# Substitutions in a minibinder against a Bacteroidota acyl carrier protein

Target acyl carrier protein: MNEERYHQLRDIIQIYLPEDVSVTDISKESHFTNELNINSAHLVDIVLDVEDAFDIMLENEDMEQMQTVGDALDIIETKLAKK

Starting 94-residue minibinder: GRRVRAAVEAERRPPYVTVRMRVRDLDTGREYELEAEYDEARGELVRLVFRGGMQRDLLRVLRDFVRALVLRILAEGDGAPRVFEAELPVRYRQ

A model of the two together, with the target as the first chain:
Amino acid sequence: MNEERYHQLRDIIQIYLPEDVSVTDISKESHFTNELNINSAHLVDIVLDVEDAFDIMLENEDMEQMQTVGDALDIIETKLAKK
Amino acid sequence: GRRVRAAVEAERRPPYVTVRMRVRDLDTGREYELEAEYDEARGELVRLVFRGGMQRDLLRVLRDFVRALVLRILAEGDGAPRVFEAELPVRYRQ
């Protein structure tokens, strides 16, 4: 596991968590909408912040496949490997 | 920089402000749609749907535009629907 990249991702997600969800509840298995209660507007915010933080480009297919934090991490790793 | 033309419809029906945009890229002719909903009780956008293909630079410009528009509608305090066109600059990364 790349802990540095995971922590960067978690720091971004933390910004958009609703008040009743703690950053300590986040794991790779956490579902953005069903478990973390992140709405679609904030999911867009996360995507854009991820693109900026990692200097990568996400596509529609990536967003559709990005259901869990682990999915997002896998996508980030894949995009970084192609740079 | 490139420019897009947006046809914008916004309406405040408390506790929500809704915004719909039809967007055309003036250089490529591509068309996009954006739907947004702002929840006044939470003080934030709670829905944002972008269609026509993922274009992150455009999405960022439109999101920022929608947030600014909602804040202006709330500050003005009337509930009249707003229908207008705007041209927005977009810088696309290559």

The largely helical target site combines nonpolar residues (Ala41, Val44, Val47, Leu48, Met57, Leu58, Met63) with acidic ones (Asp45, Glu51, Asp52, Glu59). The binder meets it through strand 4, helix 1 and loops. All structures and binding changes are computed, not measured in the laboratory. Residues belong to the binder unless assigned to the target.

## 1. L48Q

Leu48, on strand 4, rests against target Ala41 and Val44 and forms a backbone hydrogen bond with target Ser40. With L48Q, the binder is predicted to bind less tightly than the starting design, which is kept. No reliable binding arrangement emerges; polar glutamine probably suits this nonpolar patch poorly.

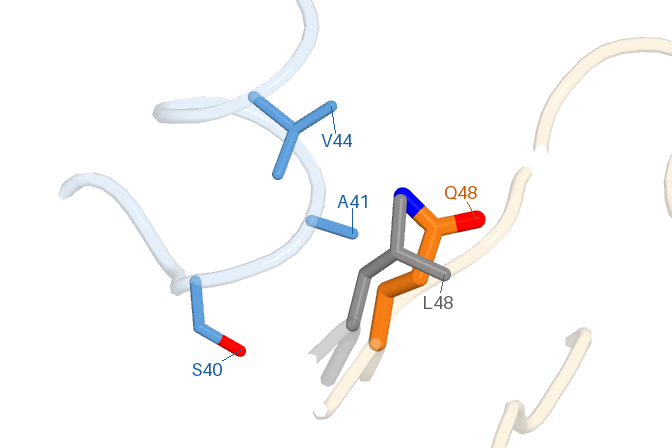
L48Q, with the old side chain gray, the new one orange, and target Ser40, Ala41 and Val44 blue. These views use one predicted model apiece and draw its polar contacts as dashes; the text follows the consensus of the predictions, so the two can differ.

## 2. L45Y, V46S, R60S

Leu45 and Val46, on strand 4, graze target Asn39 and Ala41; Arg60, on helix 1, contacts target Leu48 and pairs with target Asp52. Predicted affinity diminishes, and the variant is dropped. Its placement is uncertain, but serine cannot preserve the salt bridge, which may contribute.

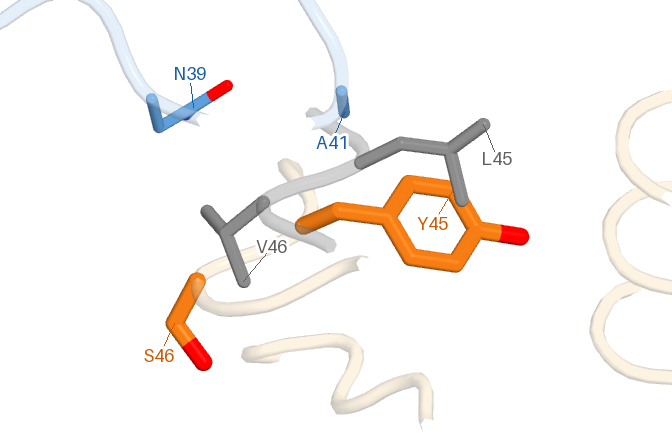
L45Y and V46S beside target Asn39 and Ala41.

## 3. R2E, L48M, R56M

Arg2, on strand 1, makes no lasting contact, Leu48 covers target Ala41 and Val44, and helix residue Arg56 forms salt bridges with target Glu51 and Asp52. Taken as a whole, the variant is expected to bind far more tightly and becomes the best design so far.

Met48 preserves leucine's contacts, Glu2 stays unengaged, and Met56 lies against target Val47, Leu58, Glu59 and Asn60. Phe50 gains target Met63, and Arg93 pairs with target Glu51. Nonpolar packing by Met56 is a plausible cause, although no substitution is isolated.

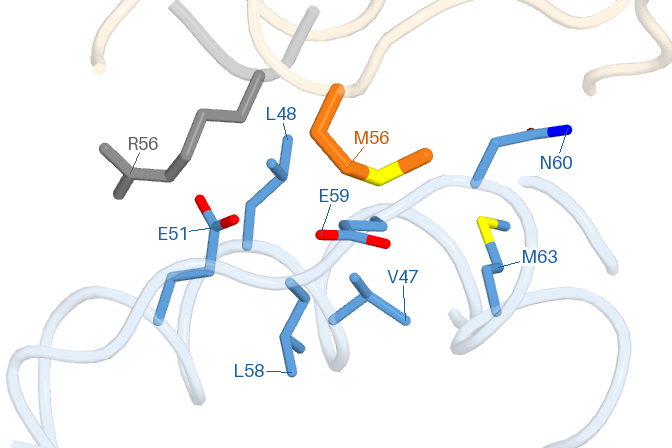
R56M among target Val47, Glu51, Leu58, Glu59 and Asn60.

## 4. M48I, R60N

Met48 covers target Ala41 and Val44, while Arg60 pairs with target Glu51 and Asp52. Computed affinity decreases sharply relative to the best design so far, which stands. The complex is poorly defined; branched isoleucine may fit badly, and neutral asparagine cannot form salt bridges.

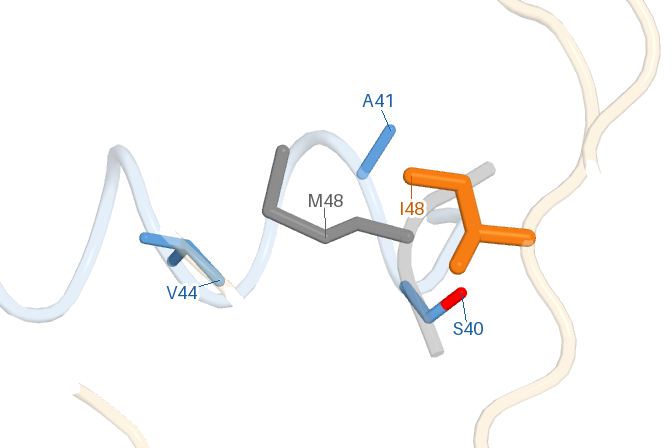
M48I beside target Ser40, Ala41 and Val44.

## 5. R47E, R63V, R93P

Strand residue Arg47 skims target Ser40 and Ala41. Helix residue Arg63 engages target Asp45 and Leu48, and loop residue Arg93 engages target Glu51 and Met57. The variant is predicted to associate far less readily and is discarded. It has no dependable placement, perhaps because it gives up salt bridges and adds negative charge against an acidic target.

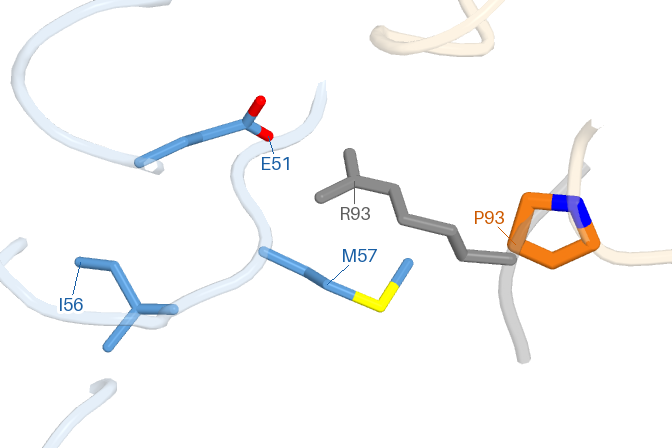
R93P near target Glu51, Ile56 and Met57.

## 6. M48I, Q55N, M56L

Met48 touches target Ala41 and Val44, loop residue Gln55 has no stable partner, and Met56 contacts target Val47 and Leu58 through Asn60. The modelled variant binds less strongly and is not kept.

Ile48 loses target Val44. Asn55 and Leu56 form backbone hydrogen bonds with target Asn60, while Leu56 and Met54 replace Phe50 against target Met63. The branched side chains may fit less well than flexible methionine.

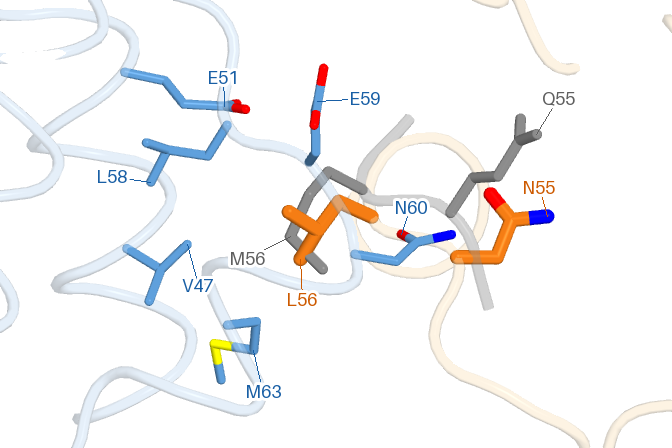
M56L and Q55N near target Val47, Leu58, Asn60 and Met63.

## 7. M21L

Met21, on strand 2, has no persistent target contact. With M21L, the binder is predicted to bind more tightly, and the substitution is carried forward. Leu21 also stays off the interface, so contacts do not explain the gain.

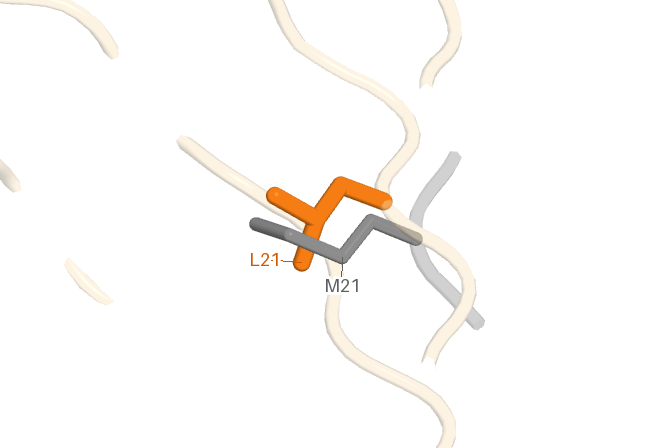
M21L, with no target residue close enough to draw.

## 8. G52S, R93Q

Loop residue Gly52 lacks a regular partner; Arg93 pairs with target Glu51 and leans on target Met57. Predicted affinity is greatly diminished versus the best design so far, which is retained. Ser52 hydrogen-bonds to target Glu64, and Gln93 keeps target Met57 but loses the salt bridge. The missing charge or reduced loop flexibility could be responsible.

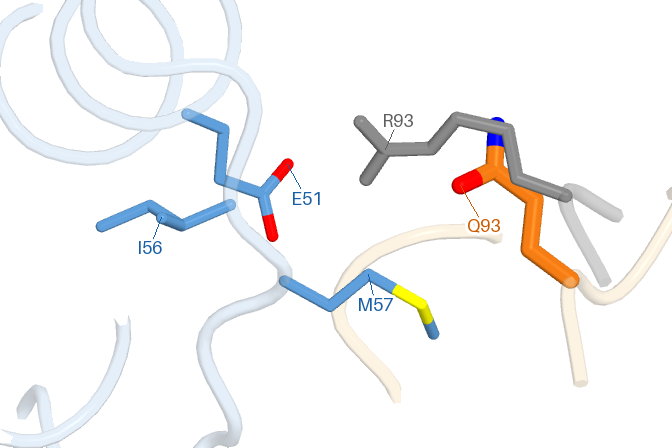
R93Q near target Glu51, Ile56 and Met57.

## 9. E44H, M56W

Strand residue Glu44 brushes target His42, and Met56 now sits against target Leu48, Glu51, Leu58 and Asn60. Together, the substitutions are expected to weaken binding greatly, and neither is kept. No clear binding mode emerges; tryptophan may be too bulky here.

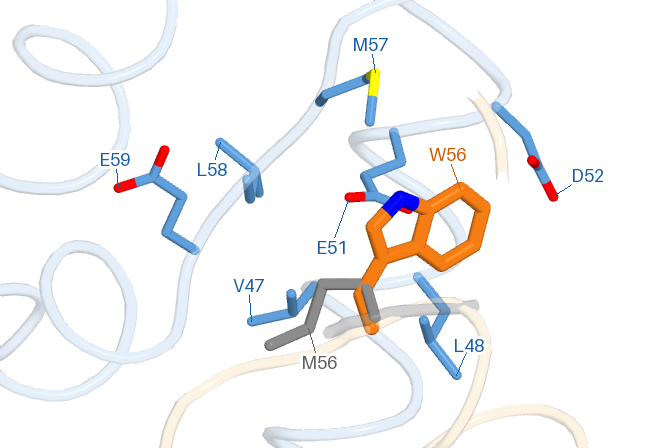
M56W overlaid on the earlier design's pose, near target Leu48, Glu51 and Leu58.

## 10. R47A, R63N, R93H

Arg47 grazes target Ser40 and Ala41, while Arg63 and Arg93 pair with target Asp45 and Glu51, respectively. Computed affinity decreases steeply, and the variant is dropped. Its contacts are uncertain, but removing arginines plausibly weakens attraction to the acidic surface.

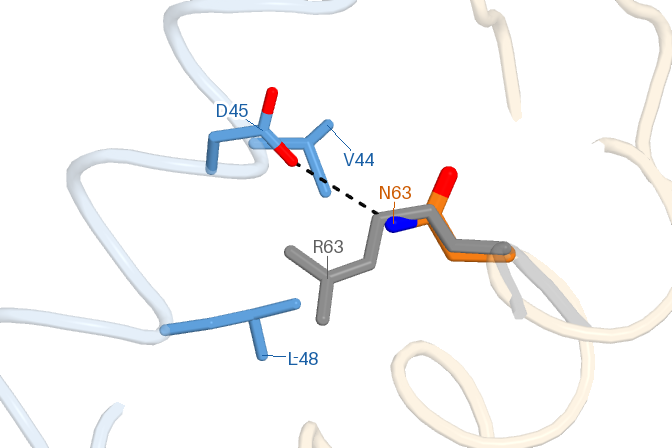
R63N beside target Val44, Asp45 and Leu48.

## 11. L45E, Q94I

Leu45 lightly touches target Asn39, Ala41 and His42; terminal Gln94 rests on target Met57. The variant is predicted to associate much less readily and is set aside. Glu45 keeps the light contacts, while Ile94 only skims target Met57. These small shifts hardly explain the loss, though charge repulsion may contribute.

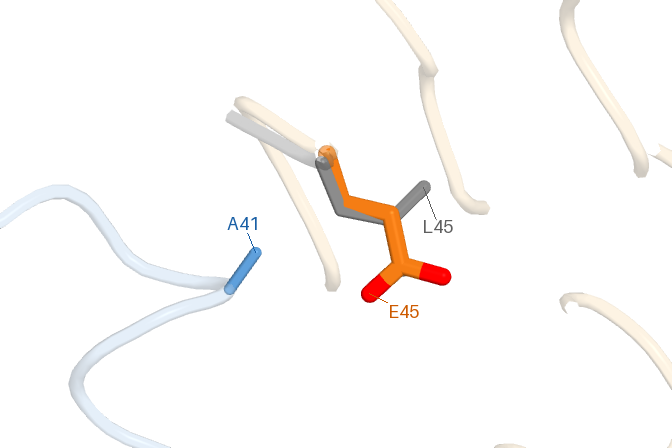
L45E beside target Ala41.

## 12. R47N, R60D

Arg47 brushes target Ser40 and Ala41, and Arg60 engages target Leu48 and Asp52. The modelled variant binds far less strongly and is discarded. It cannot be placed reliably; Asp60 would probably be repelled by the target's nearby carboxylates.

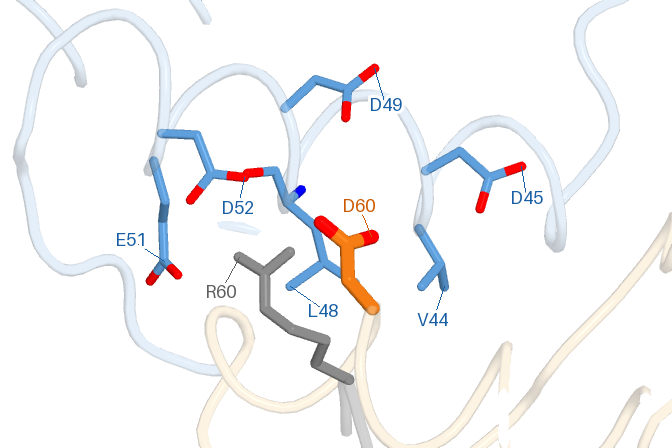
R60D overlaid on the earlier design's pose, near target Leu48, Glu51 and Asp52.

## 13. M56Y, R60A

Met56 contacts target Leu48, Glu51, Leu58 and Asn60, while Arg60 pairs with target Asp52. With both substitutions, the binder is predicted to bind far less tightly, so neither is retained. Its orientation is unresolved; aromatic crowding and the missing salt bridge are both possible causes.

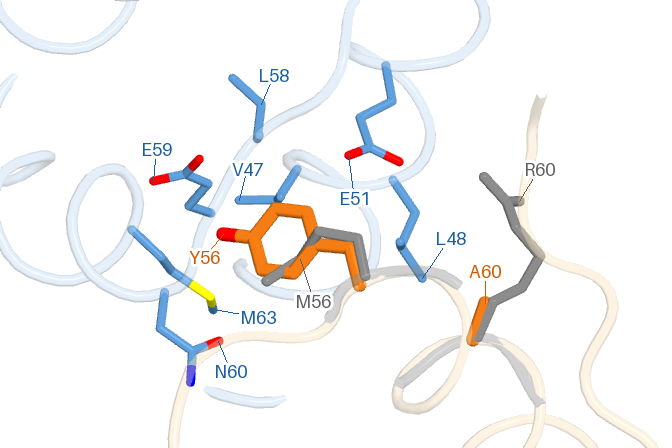
M56Y and R60A overlaid on the earlier design's pose, near target Leu48, Glu51, Leu58 and Asn60.

## 14. V46A, R60Q, R93K

Val46 skims target Asn39 through Ala41; Arg60 and Arg93 pair with target Asp52 and Glu51, respectively. Expected affinity is greatly diminished, and the variant is dropped. No trustworthy complex results. Glutamine removes a charge, and lysine, though positive, may not reproduce arginine's reach.

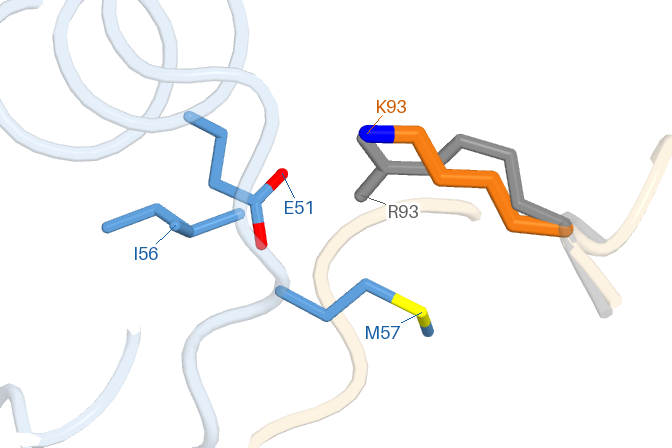
R93K overlaid on the earlier design's pose, near target Glu51, Ile56 and Met57.

## 15. V46L, F50M

On strand 4, Val46 grazes target Asn39 through Ala41, and Phe50 lies against target Met63. This variant is predicted to bind less tightly than the best design so far, which stands. Leu46 remains peripheral, Met50 makes no lasting contact, and Met54 meets target Met63 instead. Lost aromatic packing may explain the decline.

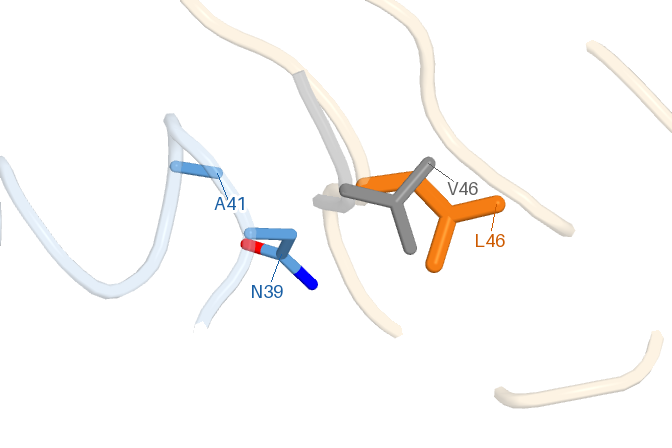
V46L beside target Asn39 and Ala41.

## 16. L45G

Leu45 only brushes target Asn39, Ala41 and His42. Computed affinity decreases sharply with glycine, so leucine stays. Gly45 gains a backbone hydrogen bond to target His42, but Phe50 loses target Met63, and Met56 loses target Leu48 and Glu51. These distant changes suggest that leucine helps hold strand 4 in position.

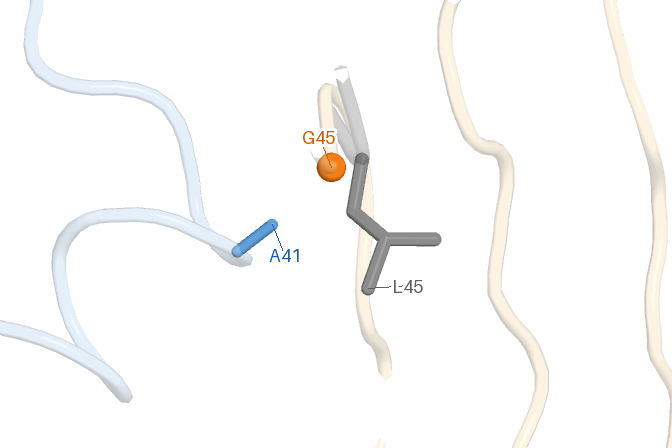
L45G beside target Ala41.

## 17. Q55P, R82L

Neither Gln55, just before helix 1, nor Arg82, on strand 5, consistently touches the target. The variant is predicted to associate more readily and becomes the best design so far. Both new residues remain unengaged, while Met56 exchanges target Leu48 for target Met63. Proline may stiffen the loop, but its effect cannot be separated from that of R82L.

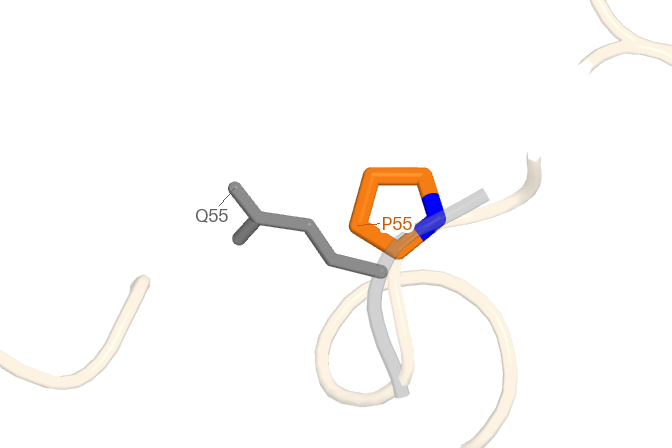
Q55P, with no target residue close enough to draw.

## The final design

The best design overall carries R2E, M21L, L48M, Q55P, R56M and R82L. It is predicted to bind far more tightly than the starting design, with a confidently modelled interface.

Final sequence: GERVRAAVEAERRPPYVTVRLRVRDLDTGREYELEAEYDEARGELVRMVFRGGMPMDLLRVLRDFVRALVLRILAEGDGAPLVFEAELPVRYRQ

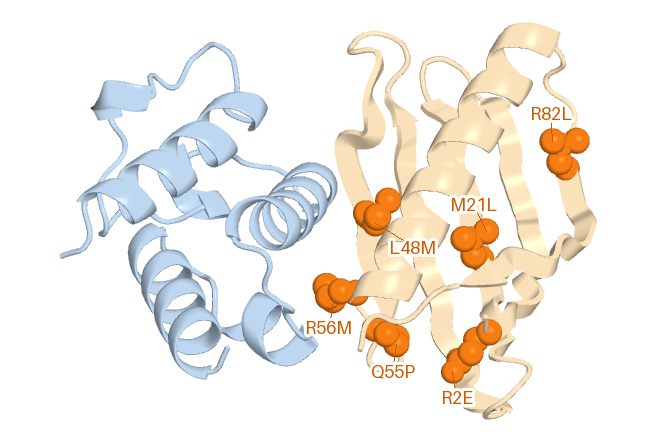
The final complex, with the target pale blue, the binder pale orange and substituted side chains as orange spheres.

## What this target wants from a binder

The predictions favor nonpolar packing bordered by positive charge. Methionine or leucine at position 48 covers target Ala41 and Val44, Phe50 meets target Met63, and flexible Met56 fits beside target Leu58. Variants with glutamine or isoleucine at 48, methionine at 50, or leucine or an aromatic residue at 56 fare worse, although only L48Q is tested alone.

Arg60, Arg63 and Arg93 pair with the target's Asp45, Glu51 and Asp52 cluster. Every variant replacing one loses predicted affinity, always alongside other substitutions, so retaining arginine is favored. Leu59 on target Val44 and Arg67 on target Asp45 also support the interface but are untested.

The predictions further favor keeping Leu45 despite its light contacts, avoiding glycine there, and avoiding added acidic residues along the binding face.